A nanobody against the antirestriction protein ArdA

This site on ArdA, an antirestriction protein from Bacillota, poses a problem of mixed chemistry. Aromatic and aliphatic side chains lie among carboxylates and exposed backbone, so a binder must cover nonpolar surface while compensating polar groups for the water they lose.

The target sequence, possibly one domain of the protein, is: MRIYIANIGKYNEGELVGAWFTPPVDYDEMTERIGLNDRYEEYAIHDYELPFEIDEYTPIEEVNRLCAIVEDLPEDIQDELSELLCCFSSIEDIRVIKRNPINKVKNG

The starting nanobody is: QLQLVESGGGLVQAGGSLRLSCTASGSIGNAGWFRQGPGKEREFVAYIGRIGRPTYYADSVKGRFTISRDNAKNTLYLQMNSLKSEDTAVYYCAAQPEDEDVKAVWGKGTRVTVSS

Modelled complex:
């Protein structure tokens, strides 16, 4: 799992600046590697290799949280994640079902 | 070192279309198109991820320009439709080598002139 984070301020100055990070992404490392500071505060996710969808402005903390949930899943569940997400609303729902395999009584 | 060569620029009337190409000497990672108009600083036009997605566009070109790539040919494309005089610029492709966090490599540029 990895995400490509771009320095949007550099894009606006005509430079392609970004780097790949493996979640959990450390904010201080990110700012150092792609040159974020008081002058270049804006960044976005411009590419990713994840078993789930995100958008350009998904908070880094949310990406870190979701990746941690994926890493806690059994390996067989991780291999089928895209298929399982078709049937569930979130990764957290998959985690709950795997922990409680007798979840045959649905609460609406 | 990765090398990028743009082509497809030319003279076109407003409302017309052009397709730019950027051919690389090797595999391309994250990439984009930039442009520099007369008397202006270089500005962002479009971005494309390694597998042809995601894509992002400057507001000034959104809905009119489309970035794409053919990784088998190590080539980036910029389809430019509904061209306006303000699109007149030298267009540059830029790319990071695949799976590398090094500074982007730039092409020499191709000139696009949109006449009114």
């Amino acid at each position: 799992m990895r995400i490509y984070i771009a320095n949007i301020g550099k894009y606006n100055e005509g430079e392609l600046v970004g780097a790949w990070f493996t979640p959990p992404v450390d904010y201080d490392e990110m700012t150092e590697r792609i040159g974020l500071n008081d002058r270049y505060e804006e960044y976005a996710i411009h590419d990713y290799e994840l078993p789930f969808e995100i958008d350009e402005y998904t908070p880094i903390e949310e990406v870190n949280r979701l990746c941690a949930i994926v890493e806690d899943l059994p390996e067989d569940i991780q291999d089928e994640l895209s298929e399982l997400l078709c049937c569930f609303s979130s990764i957290e729902d998959i985690r709950v079902i795997k922990r409680n395999p007798i979840n045959k009584v649905k609460n609406g | 070192q990765l090398q990028l060569v743009e082509s497809g620029g030319g003279l076109v009337q407003a409302g017309g279309s052009l397709r730019l190409s950027c051919t690389a000497s090797g595999s391309i990672g994250n990439a984009g198109w930039f442009r520099q108009g007369p008397g202006k600083e270089r500005e962002f036009v479009a971005y494309i991820g390694r597998i042809g997605r995601p894509t992002y566009y400057a507001d000034s070109v959104k809905g009119r320009f489309t970035i794409s790539r053919d990784n088998a040919k190590n080539t980036l494309y910029l389809q430019m439709n509904s061209l306006k005089s303000e699109d007149t610029a030298v267009y540059y492709c830029a790319a990071q080598p695949e799976d590398e966090d090094v500074k982007a490599v730039w092409g020499k540029g191709t000139r696009v002139t949109v006449s009114s």

Residues are numbered sequentially along each chain, not by an antibody scheme. All structures and effects described here are predictions from models, untested by experiment.

At the outset, binder F34, F44 and Y47 cover the target's Y11 to L16 segment, while binder N30 and Q96 meet target Y4. Binder R50, P54 and Y56 lie along the target strand carrying H46 and D47, and binder D99 and D101 pair with target R2 and R33, respectively.

Step 1. What N30E, Y47S, R50S and I51V produce together is tighter predicted binding, and this design becomes the current lead. E30 stays against target Y4 but gives up hydrogen bonds to W20 and D47, and S47 sheds most of the tyrosine's contacts. S50 trades salt bridges to target D47 and E49 for a hydrogen bond to D47, removing a positive charge near target R2. V51 has no lasting partner. Relief of repulsion may help, but no single swap can be credited.

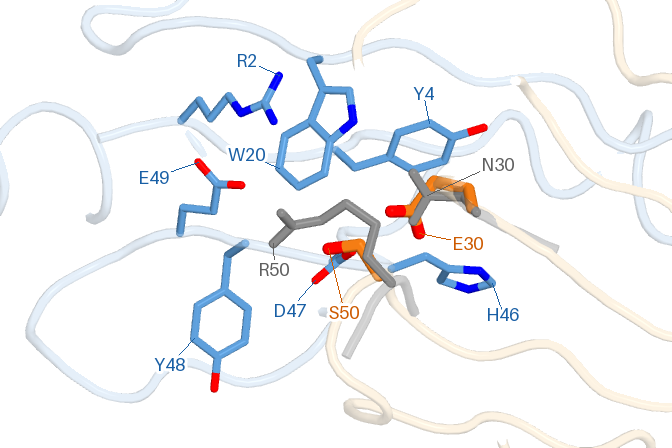
N30E and R50S near target R2, Y4, W20, D47 and E49, with old side chains gray, new ones orange and target residues blue. These views use one predicted model apiece and draw its polar contacts as dashes; the text follows the consensus of the predictions, so the two can differ.

Step 2. G49H and D101W on the binder: predicted binding sharply down against the current lead. G49 lies close to target H46 and D47, while D101 bonds to target R33 and the W20 backbone. The variant cannot be placed reliably, so crowding and a lost charge pair are only possible causes.

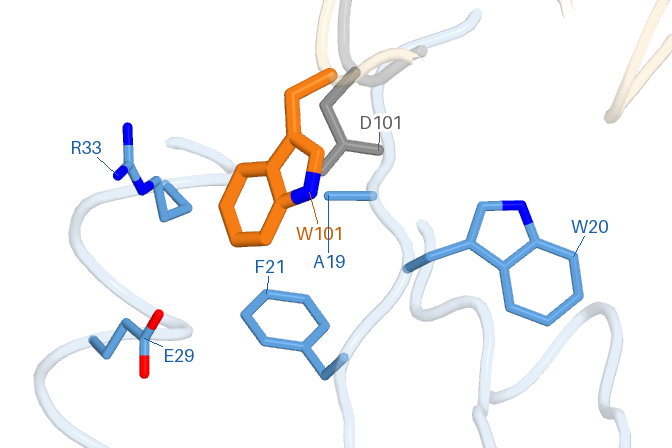
D101W beside target A19, W20 and R33.

Step 3. In silico, Q96T should lower affinity for the target. Glutamine hydrogen-bonds to target Y4 and the G18 backbone, whereas threonine only grazes Y4 and L16. The shorter, branched side chain apparently cannot span the gap.

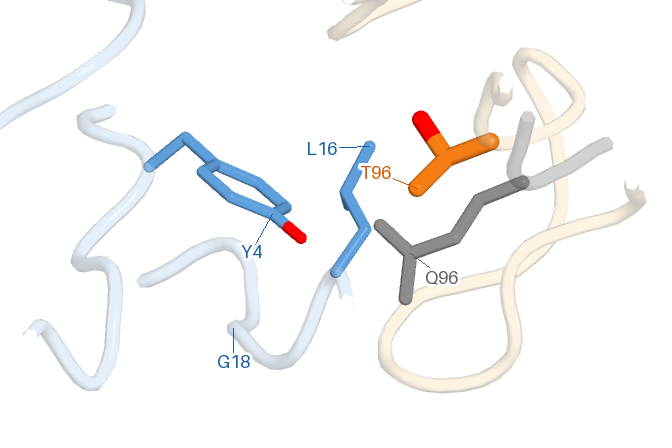
Q96T among target Y4, L16 and G18.

Step 4. What E30D and D99Y produce is much weaker predicted binding. One shortens the side chain resting on target Y4 and D47, and the other removes the charge paired with target R2. No dependable complex emerges to show which matters.

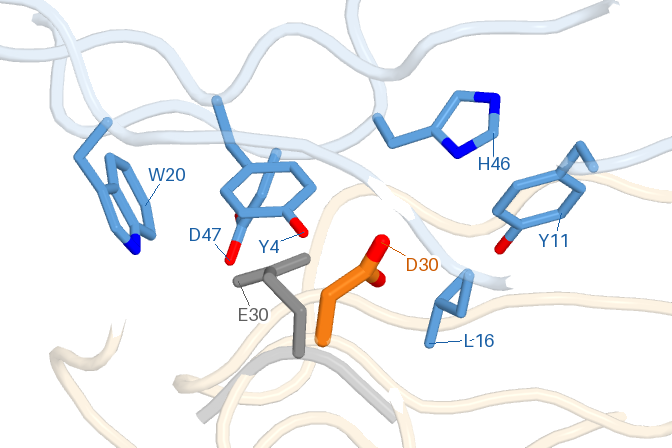
E30D with target Y4, Y11, H46 and D47.

Step 5. E30W on the binder: modelled binding down. The indole may be too bulky for the space glutamate occupies by target Y4 and D47, though the variant's position is too uncertain to confirm this.

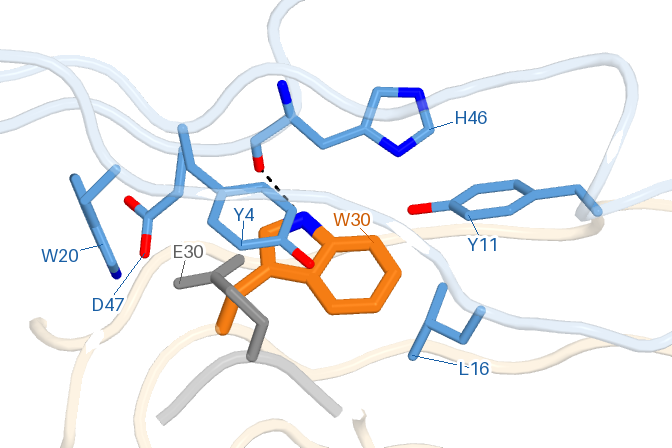
E30W with target Y4, Y11, L16 and D47.

Step 6. In silico, D99G should raise affinity, and it is carried forward. The salt bridge to target R2 disappears, while binder V102 gains a backbone-to-backbone hydrogen bond with target G18. Glycine's flexibility may let the loop settle in a way that outweighs the charge pair.

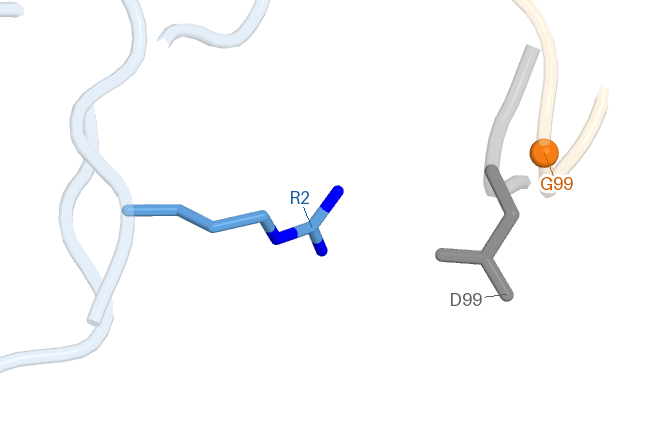
D99G and target R2.

Step 7. What E30F and A31F produce is weaker computed binding. F30 spreads over target Y4, Y11, L16, H46 and D47, while F31 finds no partner. Binder Q96 loses its hold on target L16 and the G18 backbone, suggesting that the added bulk disturbs existing contacts.

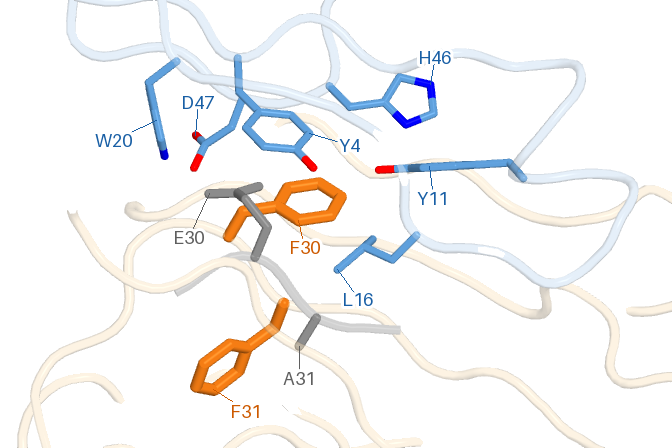
E30F and A31F with target Y4, Y11, L16, H46 and D47.

Step 8. G52R and P54N on the binder: predicted binding up, and both join the current lead. Where glycine offered nothing, R52 forms a salt bridge with target E53, lies against and hydrogen-bonds to Y48, and bonds to D47 through its own backbone. Binder V51 now engages target W20, D47 and E49. These gains seem to outweigh N54's looser contact with the strand and hydrogen bonds lost by binder S50 and D101.

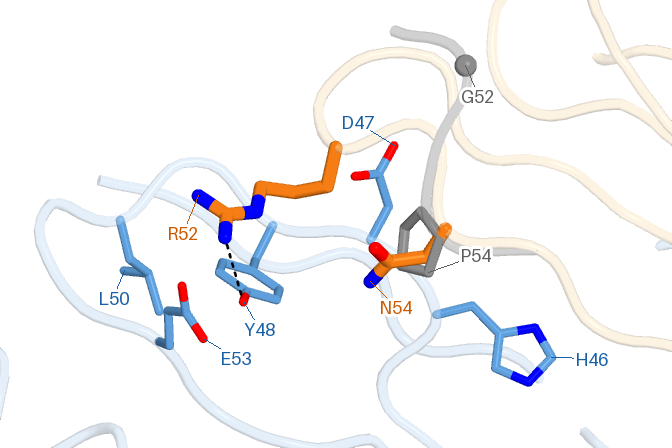
G52R and P54N near target D47, Y48 and E53, with the old binder laid onto the new pose.

Step 9. In silico, D101Q should leave affinity about the same, and it is not kept. Contact with target A19 and the salt bridge to R33 give way to a faint touch on G18, so that charge pair appears dispensable.

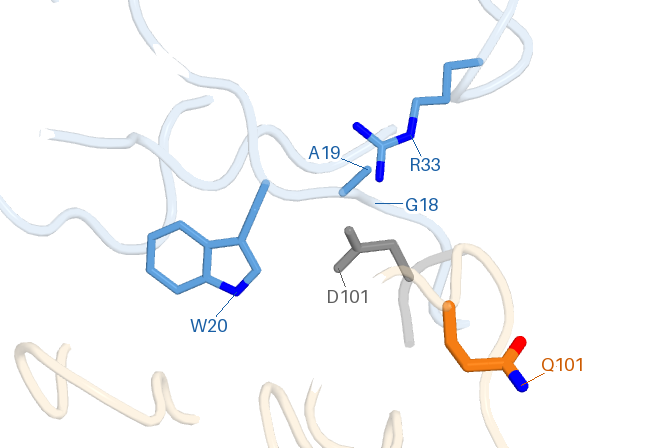
D101Q beside target G18, A19 and R33.

Step 10. What the reversal R52G produces is weaker predicted binding. The arginine's bonds to target D47, Y48 and E53 vanish, and binder V51 lets go as well. Because binder N54 stays, this isolates the value of R52, which seems also to hold its neighbor in place.

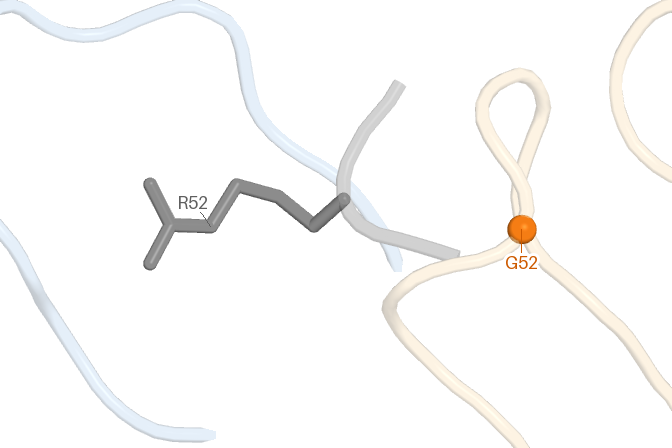
R52G, with the old binder laid onto the new pose and no target residue near enough to draw.

Step 11. V102S on the binder: computed binding up, making this the current lead. Valine only skims target L16 to A19 and R33, and serine makes no persistent contact. Binder E30, however, shifts from target D47 onto Y11 and L16, hydrogen-bonding to Y11. The benefit may therefore be indirect.

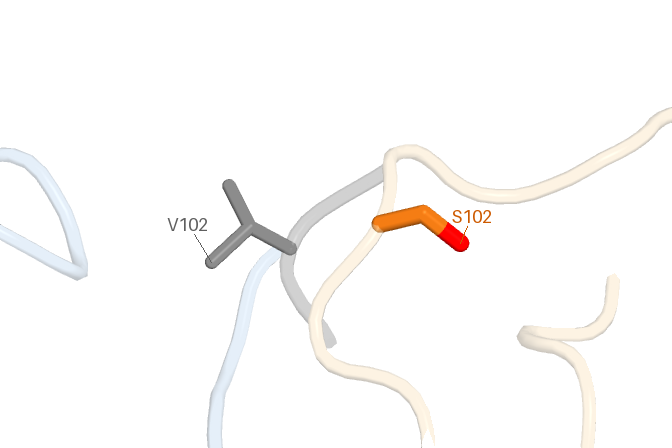
V102S, with the old binder superposed on the new pose and no target residue within drawing range.

Step 12. In silico, N54R should not appreciably alter affinity, so N54 stays. Arginine replaces glancing contacts with a salt bridge to target E53 and hydrogen bonds to Y48 and the I54 backbone. These may add little because binder R52 already engages two of those partners.

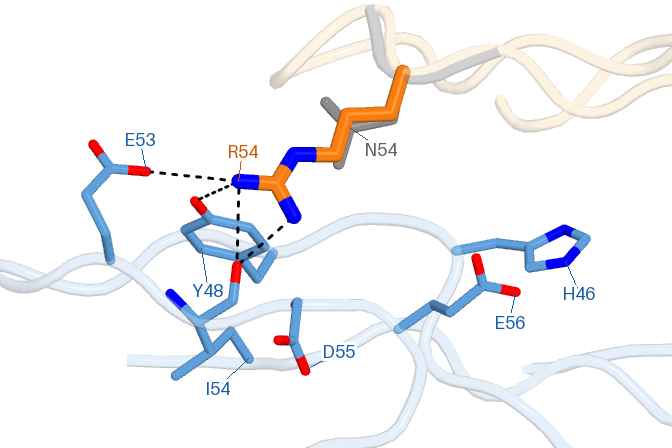
N54R with target Y48, E53 and I54.

Step 13. What A31V, S47G, Y56T and A95L produce is far weaker predicted binding. T56 loses the tyrosine's hydrogen bond to the target I45 backbone and most of its contact with H46 and E56. The other three positions have little contact before or after, but binder E30 leaves target Y11 and L16. Loss of the ring is a plausible cause, though not an isolated one.

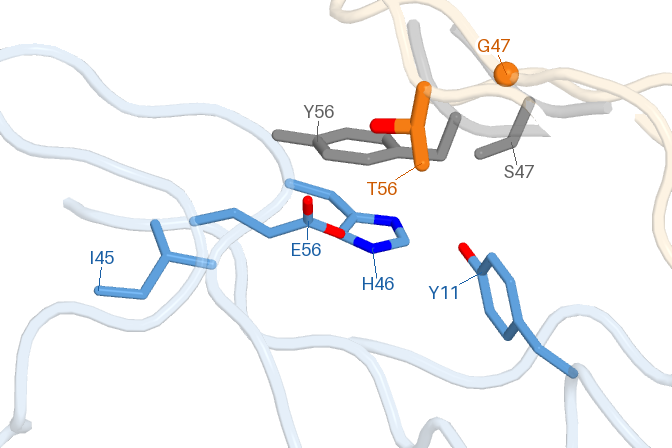
Y56T and S47G with target Y11, I45, H46 and E56.

Step 14. G49K on the binder: modelled binding steeply down. Lysine presses against target H46 and D47, while binder E30 loses its hydrogen bond to target H46 and binder Y56 its bond to the target I45 backbone. Glycine probably leaves the room these neighbors need.

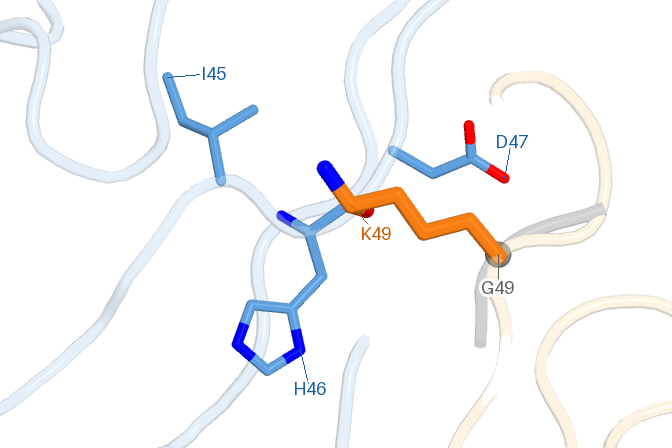
G49K beside target I45, H46 and D47.

Step 15. In silico, A31S should leave affinity essentially unchanged, and A31 is retained. Either small side chain merely brushes target L16, and the hydroxyl gains no partner on the target.

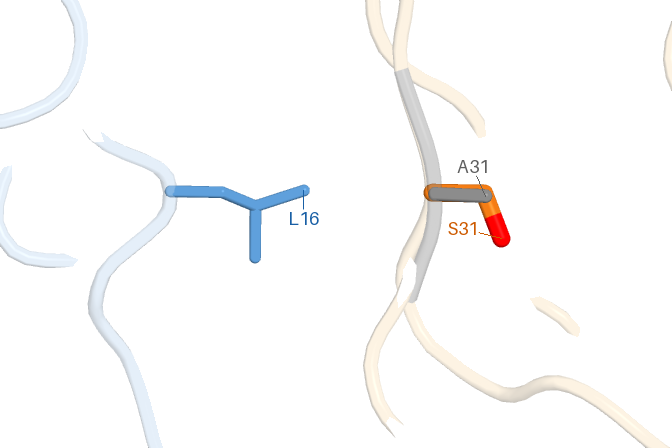
A31S and target L16.

Step 16. What S47F and R52Q produce is weaker computed binding. F47 covers target Y4, Y11, L16 and H46, apparently displacing binder E30 from part of that patch. Q52 still contacts target D47 and Y48 but, being neutral, forms no salt bridge with E53. Either swap could be responsible.

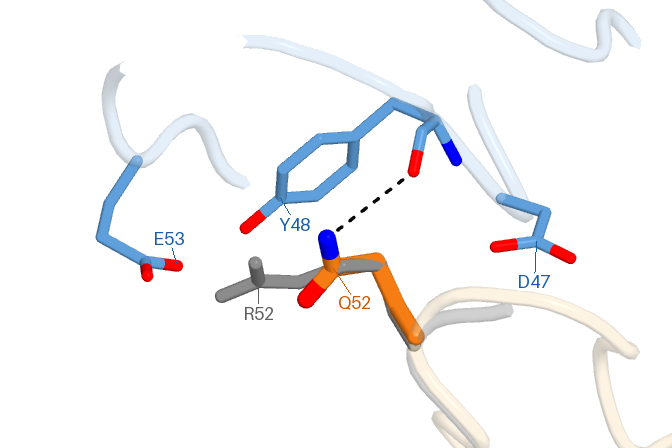
R52Q with target D47, Y48 and E53.

Step 17. V51L and R52F on the binder: predicted binding down. L51 preserves most of valine's contacts, whereas F52 keeps none of arginine's with target D47, Y48 and E53. The loss of charge and hydrogen-bond donors is the likelier cause.

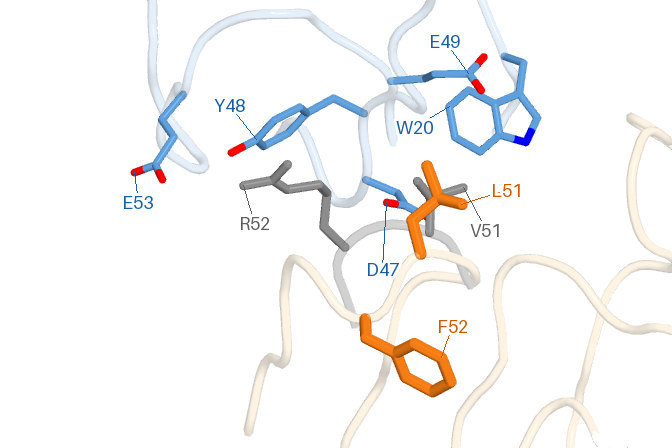
V51L and R52F with target W20, Y48, E49 and E53.

Step 18. In silico, G32W and V51M should greatly lower affinity. M51 retains valine's partners. W32 occupies target Y4, Y11 and L16 and takes over the hydrogen bond to Y11, while binder E30 moves toward target W20 and D47. The indole seems to compete for surface already well served.

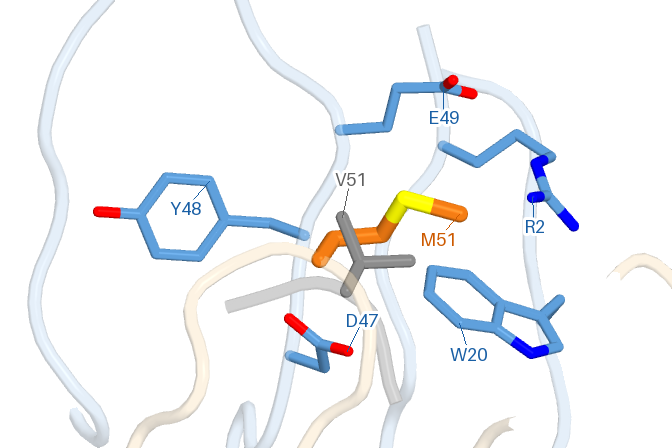
V51M near target W20, D47 and E49.

Step 19. What S50R and R52G produce is weaker predicted binding. R50 gains a salt bridge to target E49 but sits near the like charge of target R2. The contacts of binder R52 disappear, and binder V51 releases target W20 and D47. An arginine at position 50 apparently cannot stand in for one at 52.

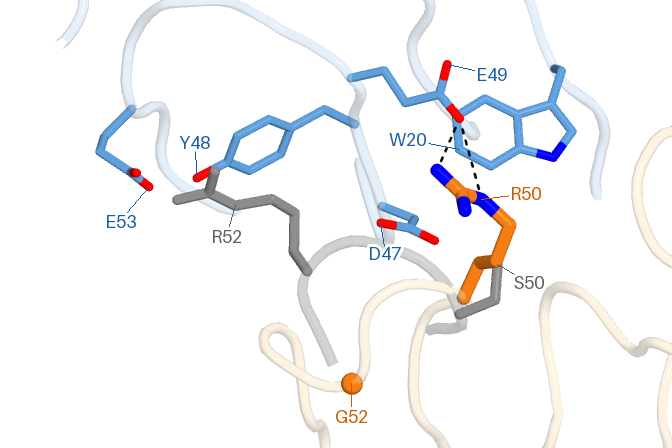
S50R and R52G with target W20, D47, E49 and E53.

The best design is the one reached in step 11, predicted to bind far better than the start and modelled with a confident interface. It carries N30E, Y47S, R50S, I51V, G52R, P54N, D99G and V102S.

Its sequence is: QLQLVESGGGLVQAGGSLRLSCTASGSIGEAGWFRQGPGKEREFVASIGSVRRNTYYADSVKGRFTISRDNAKNTLYLQMNSLKSEDTAVYYCAAQPEGEDSKAVWGKGTRVTVSS

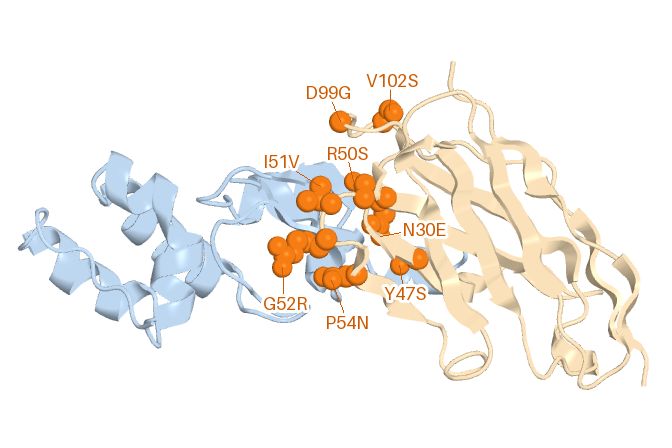
The final complex, with the target pale blue, the binder pale orange and side chains that differ from the start as orange spheres.

The predictions favor a binder that holds two adjoining surfaces. Along the target strand around D47, binder positions 50 to 52 supply backbone hydrogen bonds, with an aliphatic side chain at 51 against target W20 and an arginine at 52 reaching target Y48 and E53. Glycine at binder position 49 leaves clearance, and tyrosine at 56 covers target H46. On the target's Y4, Y11 and L16 patch, the favored side chains are long and polar, able both to pack and to hydrogen-bond: glutamate at binder position 30 and glutamine at 96. Binder F34, F44 and A104 add nonpolar cover, while glycine at 99 and serine at 102 suit the binder's loop.

The predictions disfavor enlarging binder position 49, shortening 96 or removing the arginine at 52. Designs that add aromatic bulk at 30, 32 or 47 also fare worse, although only tryptophan at 30 is tried alone. Salt bridges from binder positions 54, 99 and 101 bring no clear predicted benefit, and a new contact seems a poor bargain when it displaces binder E30 or Q96.